The target is a MIP18 family-like domain-containing protein from Chloroflexota. Its site lies near the N-terminus, where helices and adjoining loops present hydrophobic side chains among charged ones.

Target sequence: MSLEATLREQILLRLVQVIDPETGVDVLRMQLVEDLEVDEATGTVSYRFRPSSPLCPLALSLATDIKHAIAGIPGVHQQHITVTNYVRAEDLTQIINQDEA

Starting antibody Fv: VH: QVQLVQSGAEVKKPGSSVKVSCKASGGSFSEHPISWVRQAPGQGLEWMGGILLLYDVTNYAQKFQGRVTITADESTSTAYMELSSLRSEDTAVYYCARKGSLSPDPDITEEDKIDIWGQGTTVTVSS VL: QSALTQPASVSASPGQSITISCTGTSSDIGLYDFVSWYQQHPGKAPKLLIFDVSKRPSGVSHRFSGSKSGNTASLTISGLQAEDEADYYCASLVGLVSEVFGTGTKVTVL

Predicted starting complex, target first:
Amino acid sequence: MSLEATLREQILLRLVQVIDPETGVDVLRMQLVEDLEVDEATGTVSYRFRPSSPLCPLALSLATDIKHAIAGIPGVHQQHITVTNYVRAEDLTQIINQDEA
Amino acid sequence: QVQLVQSGAEVKKPGSSVKVSCKASGGSFSEHPISWVRQAPGQGLEWMGGILLLYDVTNYAQKFQGRVTITADESTSTAYMELSSLRSEDTAVYYCARKGSLSPDPDITEEDKIDIWGQGTTVTVSS
Amino acid sequence: QSALTQPASVSASPGQSITISCTGTSSDIGLYDFVSWYQQHPGKAPKLLIFDVSKRPSGVSHRFSGSKSGNTASLTISGLQAEDEADYYCASLVGLVSEVFGTGTKVTVL
């Protein structure tokens, strides 16, 4: 019998550990991560990052914390992130999708 | 003081279905995973599946995929496990457990971090 | 993914200490710190002894302690008493709602 959690369940487990410092509540309960899709074969993870406020001063740090939590999971090789509900959504989307050097 | 009370013992014929209920007293029902675990006579604990309403997540052990359905009703704080196409080897005690919160928040109470188990429901499958 | 491996049985005399191993993989015990230990007396539901590898709920004796190293978690029972005779299970979360149980260990007090 196999009880191995799907990559999606592993991602969700990591994300409940990421706390929005303004509320003290995890990013999943805050609904900051939407439309999470996982391609198990390629290890590609896609989602929308939606700050709770268009002017959230922590948007970059939260997006980064989410990306890093997901990247720490074995089998995740690539993330495709779309930022919504943010005044600089296009800029943050470009920044957060850059490969880390 | 969270308590889980399960429905009573059942005797079933092969090929039928059973639906066991698990009613939680106390708050925060939707915020905790509810696991279903069974134990055949003289055997160990076997995870069947779980549900977490807050994030709309349900998953099943591959062994039971296609035969088990786990649901929950927040308004009554009750979880359900239905097992279909019963066989004699499904004779077991079926437990529900409310799992502790996974939050790293240091202010979360101990009551929310610990697991609470139901009393168990004996299901006997015989012809 | 296979069940976590525990010894089938462990026995010792009153007052002694015992350690029960729970061996998994880098995908469960080695990856997460969500390890629990349960005590089960005959005919009873499991009772939580340890959560998050080493944390003890209020009301659980300080004689129970938990730890892990690599892919192996351990439960130690010090000052063994007659009422400690029971079955013991480890479990690890492997996903938000998904978990894997150990094979179980029968502890006998001689």

All structures and binding effects described here are computed, and none is measured. Binder residues carry H: for the heavy chain or L: for the light chain, and target residues have no prefix. Numbering is sequential along each chain.

At the start, H:Y55 in CDR-H2 rests against V16 and L28 and hydrogen-bonds to D26, while H:V57 meets E9. CDR-H3 places H:L102 on L13 and H:P104 on Q17 and I19. CDR-L1 covers L13, R14 and Q17, and CDR-L3 hydrogen-bonds to E9. Each step makes one replacement in the template, the best design so far.

## Step 1: H:E31F

For this binder, H:E31F is predicted to hinder binding, so it is dropped. The CDR-H1 glutamate has no steady partner, and phenylalanine only grazes R29 and Q31, while H:L102 leaves L13. Giving up a negative charge near R29 for so little packing may be the cost.

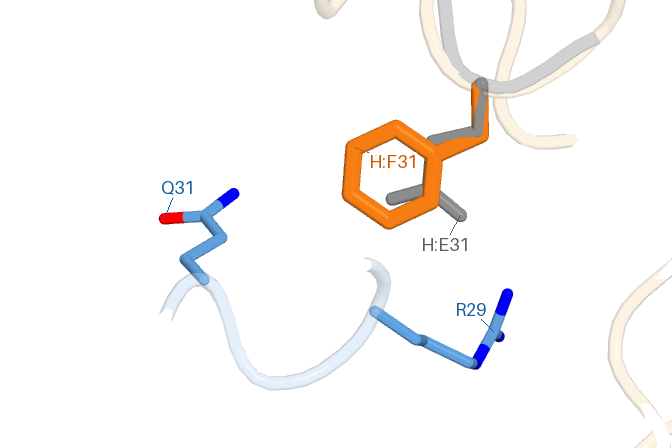
H:E31F near R29 and Q31, with the old binder laid onto the new pose, the old side chain gray, the new one orange and target residues blue. Dashes in these pictures mark polar contacts in a single prediction; some don't hold up in repeat predictions, and the text doesn't count them.

## Step 2: L:Y32M

The modelled grip of the L:Y32M variant neither tightens nor loosens. Both side chains lie against L13, suggesting that a flexible hydrophobic group can stand in for this CDR-L1 ring. The template keeps tyrosine, since only improvements are carried forward.

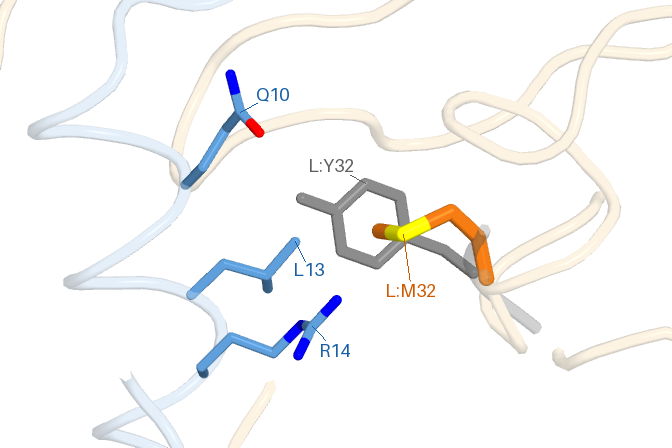
L:Y32M beside target residues Q10, L13 and R14.

## Step 3: L:V100S

Our model estimates that L:V100S leaves binding about the same. Neither valine nor the smaller, polar serine makes steady contact with the target from this CDR-L3 position.

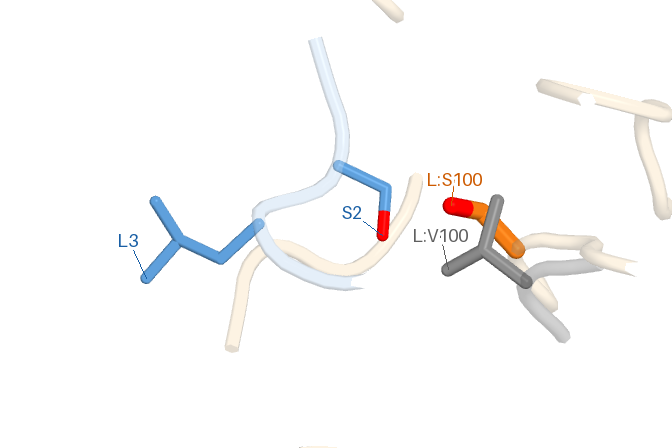
L:V100S with target residues S2 and L3.

## Step 4: L:E99N

For this binder, L:E99N is predicted to be binding-neutral. The CDR-L3 glutamate has no lasting contact, and asparagine merely brushes E4. The charge here seems to matter little.

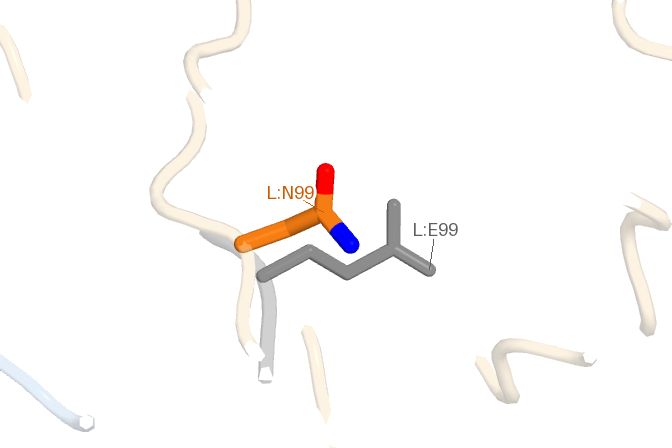
L:E99N, with no target residue close enough to be drawn.

## Step 5: L:V94I

With L:V94I, the computed grip stays much as it was. Valine in CDR-L3 sits against A5, and the longer isoleucine also reaches E4. That extra contact brings no evident benefit, so valine stays.

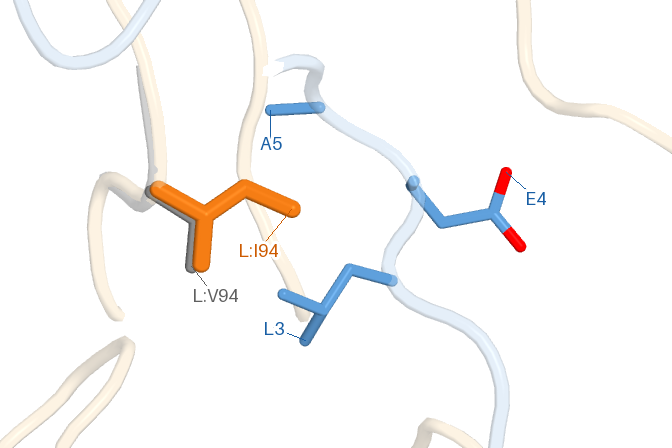
L:V94I beside target residues L3, E4 and A5.

## Step 6: H:D105G

Our model estimates that H:D105G boosts binding, and it enters the template. The CDR-H3 aspartate only skims G24, and glycine is likewise just within reach of G24, V25 and R29. The gains appear at its neighbours: H:S103 settles against R29 and H:D107 forms a salt bridge with it, although H:L102 loses L13. Glycine permits backbone angles that other residues resist, which may let the loop fit around R29.

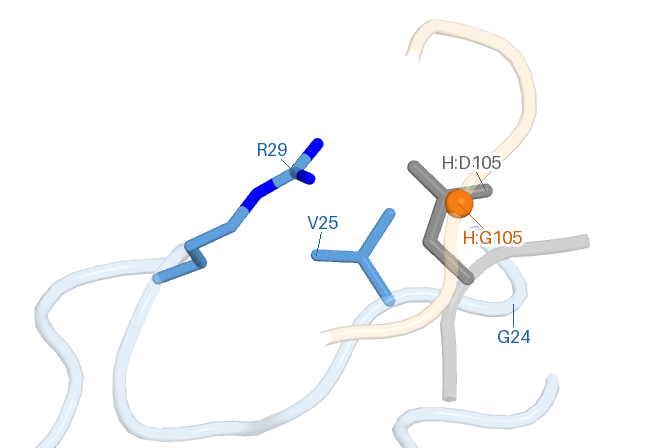
H:D105G near G24, V25 and R29, with the old binder laid onto the new pose.

## Step 7: H:D107R

For this binder, H:D107R is expected to hinder binding and is not kept. Aspartate pairs with R29, whereas arginine lies along T23 and G24 and hydrogen-bonds to the T23 backbone. H:E31 picks up a salt bridge to R29, but H:S103 loses its bond to D26. The new contacts apparently cannot repay reversing a charge that complemented the target.

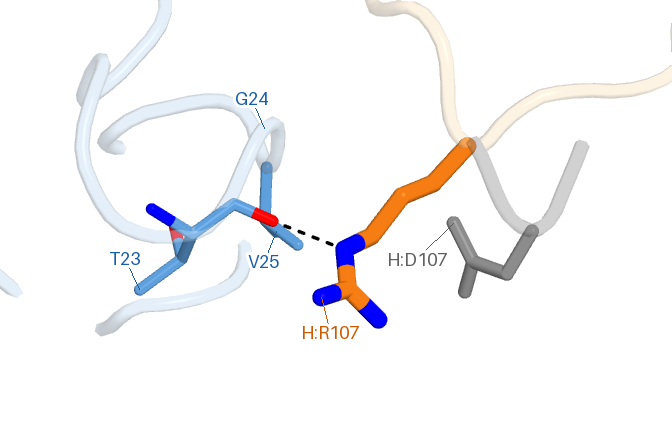
H:D107R near T23, G24 and V25, with the old binder laid onto the new pose.

## Step 8: L:L31R

The predicted grip of the L:L31R variant is essentially unchanged. In the template, this CDR-L1 leucine hardly reaches R14. Arginine contacts P74 but brings its positive charge close to R14, so gain and penalty may cancel. Leucine stays.

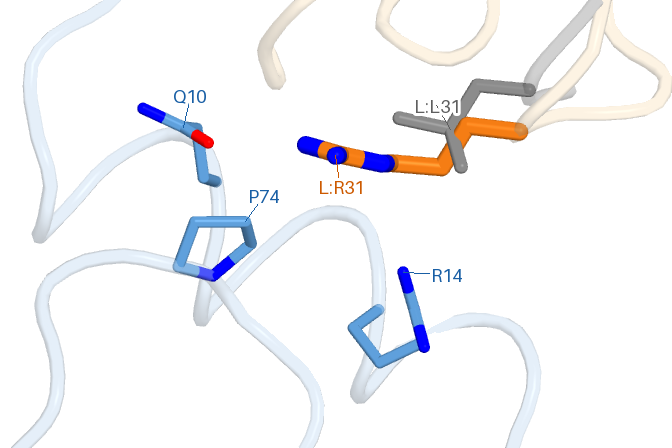
L:L31R with target residues Q10, R14 and P74.

## Step 9: L:S98H

Our model estimates little change in binding from L:S98H. The CDR-L3 serine touches A5 and bonds to E9 through both backbone and side chain. Histidine keeps a hydrogen bond to E9, but the pose shifts: H:V57 and H:N59 leave E9, while H:Y55 gains V16 and D26 and H:E31 pairs with R29. This looks like an even trade, and serine remains.

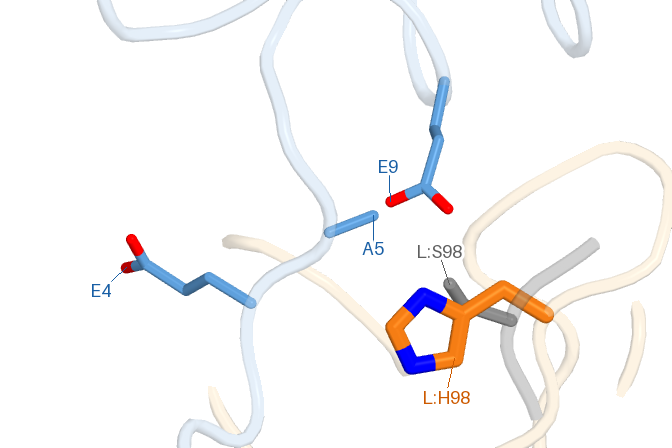
L:S98H beside target residues E4, A5 and E9.

## Step 10: H:S103R

For this binder, H:S103R hinders predicted binding and is set aside. The CDR-H3 serine hydrogen-bonds to D26 and rests against R29. Arginine still touches R29 but loses that bond and puts two positive charges together, a likely reason for the decline.

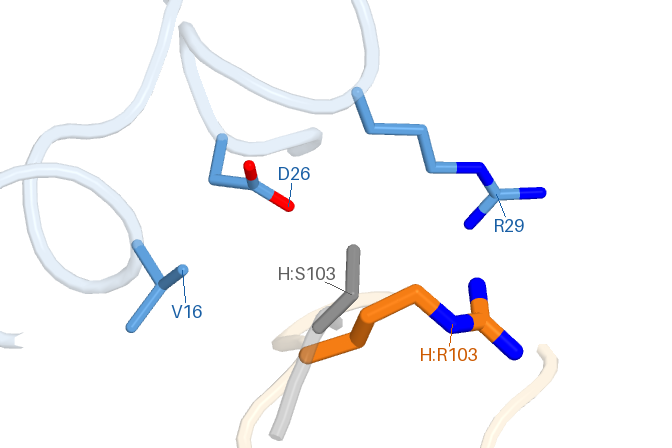
H:S103R with target residues V16, D26 and R29.

## Step 11: L:G95A

The modelled grip of the L:G95A variant loosens. This CDR-L3 glycine lies lightly against A5, E9 and L13. Alanine presses on E9, while H:N59 loses its contacts with E4 and E9, and H:Q62 its bond to E4. Even a methyl group may be enough to push neighbouring parts of the interface apart.

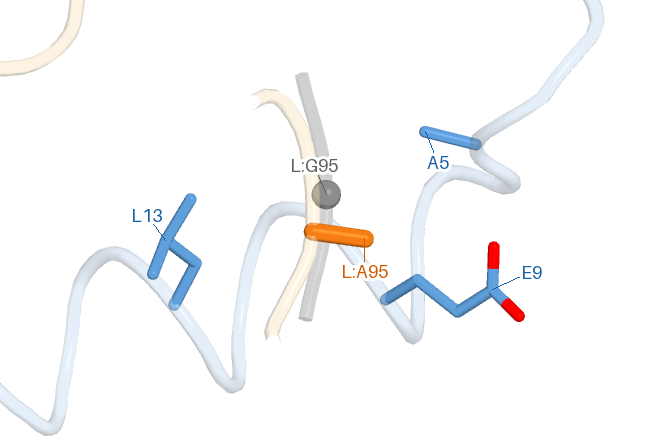
L:G95A beside target residues A5, E9 and L13.

## Step 12: L:G95R

Our model estimates that L:G95R greatly diminishes binding. It finds no reliable arrangement of the complex, so there are no new contacts to interpret. Given the alanine result, a long side chain probably cannot fit where glycine approaches the target.

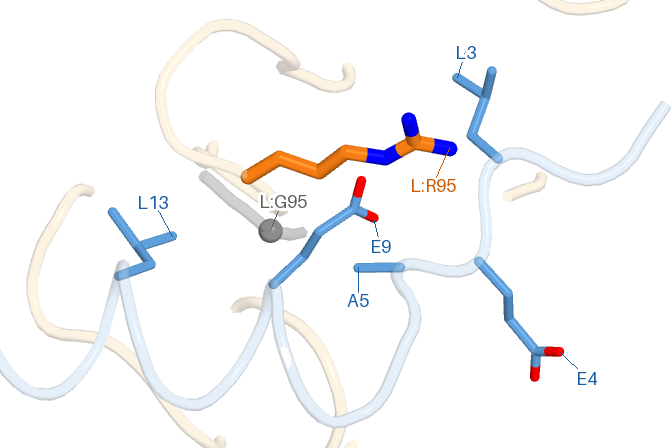
L:G95R with target residues L3, E4, A5, E9 and L13.

## Step 13: H:V57Y

For this binder, H:V57Y is predicted to hinder binding severely, so valine stays. Tyrosine preserves the CDR-H2 contact with E9 and even adds a hydrogen bond. Yet despite some gains elsewhere, H:N59 loses its packing against E9, H:P104 leaves I19, and the salt bridge from H:D107 to R29 breaks. The bulky ring may buy a local bond at the expense of the wider fit.

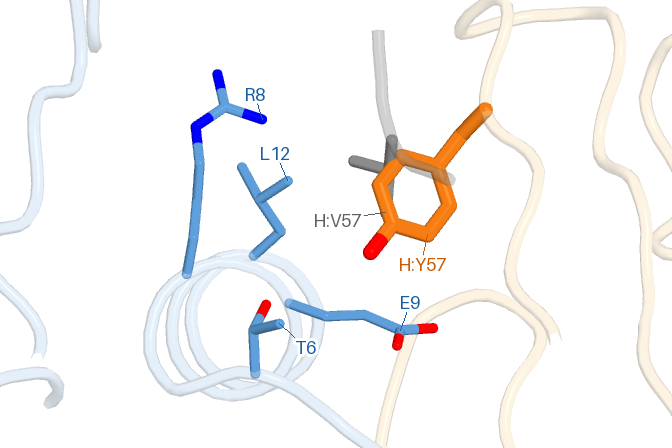
H:V57Y with target residues T6, R8, E9 and L12.

## Step 14: L:G95I

With L:G95I, the computed grip loosens sharply. The light contacts of glycine give way to a complex that cannot be modelled with confidence. A hydrophobic side chain fares much as the charged one does, pointing to size as the likely problem. The template keeps glycine.

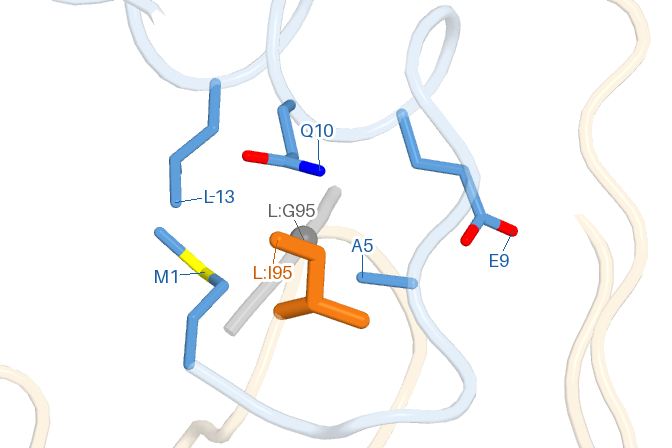
L:G95I with target residues M1, A5, E9, Q10 and L13.

## Step 15: L:Y32G

Our model estimates that L:Y32G makes no appreciable difference to binding. Tyrosine covers L13 and R14 in the current template, while glycine only brushes Q17. The contacts do not explain why losing the whole ring costs so little, and tyrosine is retained.

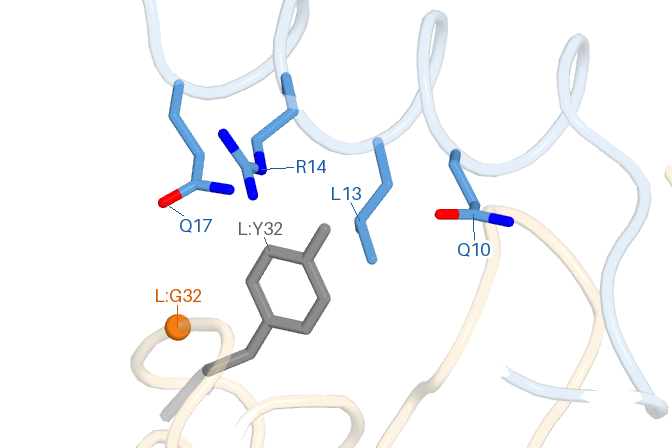
L:Y32G beside target residues Q10, L13, R14 and Q17.

## Step 16: H:D107Y

For this binder, H:D107Y is expected to hinder binding and is discarded. The aspartate's salt bridge to R29 gives way to glancing contact with T23 and G24, and H:S103 no longer rests on R29. H:E31 again pairs with R29 without rescuing the result. Together with the arginine variant, this suggests that a small acidic residue suits the position.

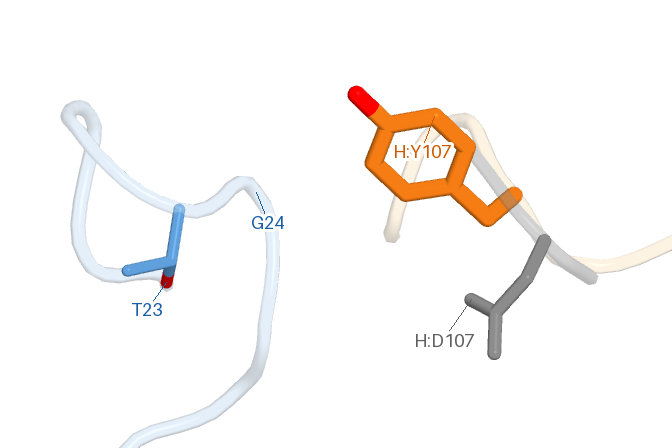
H:D107Y near T23 and G24, with the old binder laid onto the new pose.

## Step 17: L:Y32L

The predicted grip of the L:Y32L variant neither tightens nor loosens, leaving the template as it is. Leucine keeps the tyrosine's contact with L13 but not with R14. Meanwhile, R29 switches its salt bridge from H:D107 to H:E31 at no evident cost, so losing that bridge may not fully explain the results of replacing H:D107.

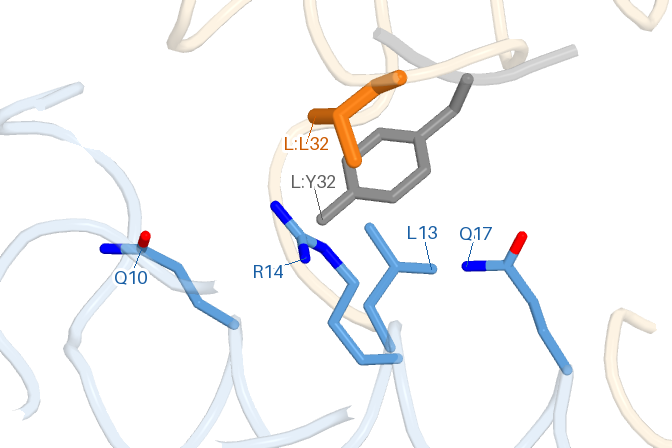
L:Y32L beside target residues Q10, L13, R14 and Q17.

## Step 18: L:L93T

Our model estimates that L:L93T boosts binding, and it joins the template. The CDR-L3 leucine has no steady target contact, and threonine only just reaches L13. In CDR-H3, H:L102 moves from V16 to L13 and H:P104 gains Q17, while H:S103 loses its packing against R29. The benefit is probably indirect, with the smaller residue perhaps letting the loops settle differently.

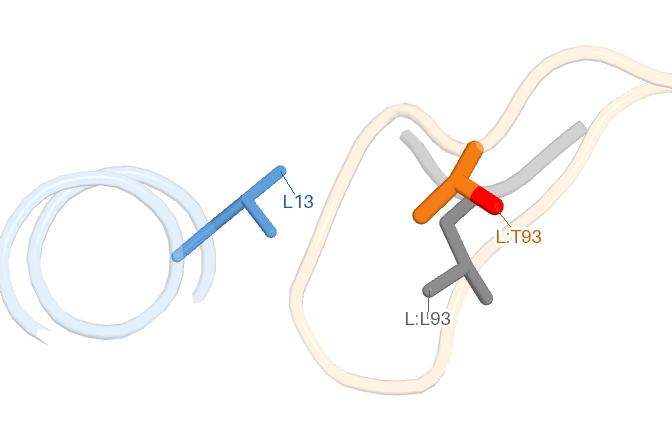
L:L93T beside target residue L13.

## The resulting design

The best design combines H:D105G and L:L93T, and is predicted to bind far better than the starting antibody, with a confidently modelled interface.

Final sequence: VH: QVQLVQSGAEVKKPGSSVKVSCKASGGSFSEHPISWVRQAPGQGLEWMGGILLLYDVTNYAQKFQGRVTITADESTSTAYMELSSLRSEDTAVYYCARKGSLSPGPDITEEDKIDIWGQGTTVTVSS VL: QSALTQPASVSASPGQSITISCTGTSSDIGLYDFVSWYQQHPGKAPKLLIFDVSKRPSGVSHRFSGSKSGNTASLTISGLQAEDEADYYCASTVGLVSEVFGTGTKVTVL

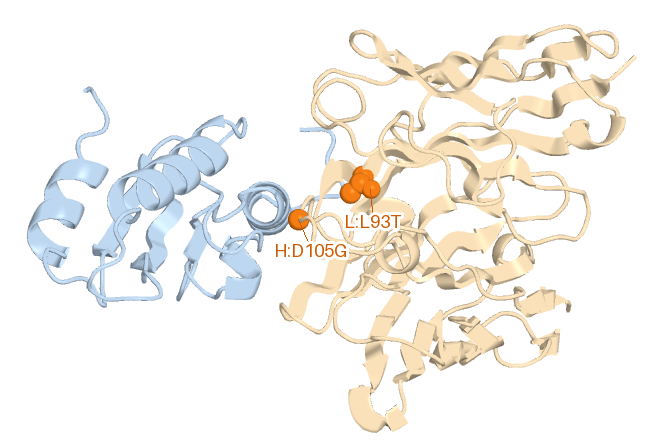
The whole final complex, with the target pale blue, the binder pale orange and the side chains that differ from the start as orange spheres.

## What this target wants

The predictions favor polar partners for E9 and R29, with hydrophobic packing on the residues between them. E9 takes hydrogen bonds from H:N59, L:S98 and the CDR-L3 backbone. R29 is served by acidic H:D107 and by small, polar H:S103, which also bonds to D26. Nonpolar and aromatic side chains cover the rest: H:L102 and L:F34 on L13, L:L96 on L12, H:P104 on Q17 and I19, and H:Y55 on L28. These packing residues are never replaced, so their importance is inferred from contacts alone.

The predictions also favor small residues that scarcely contact the target: H:G105, L:G95 and L:T93. They argue against adding a side chain at L:G95, a bulky ring at H:V57 or H:D107, positive charge at H:S103 or H:D107, and phenylalanine in place of H:E31. L:Y32 tolerates every replacement tried despite touching the target, and an added contact is worth judging by what happens across the rest of the interface.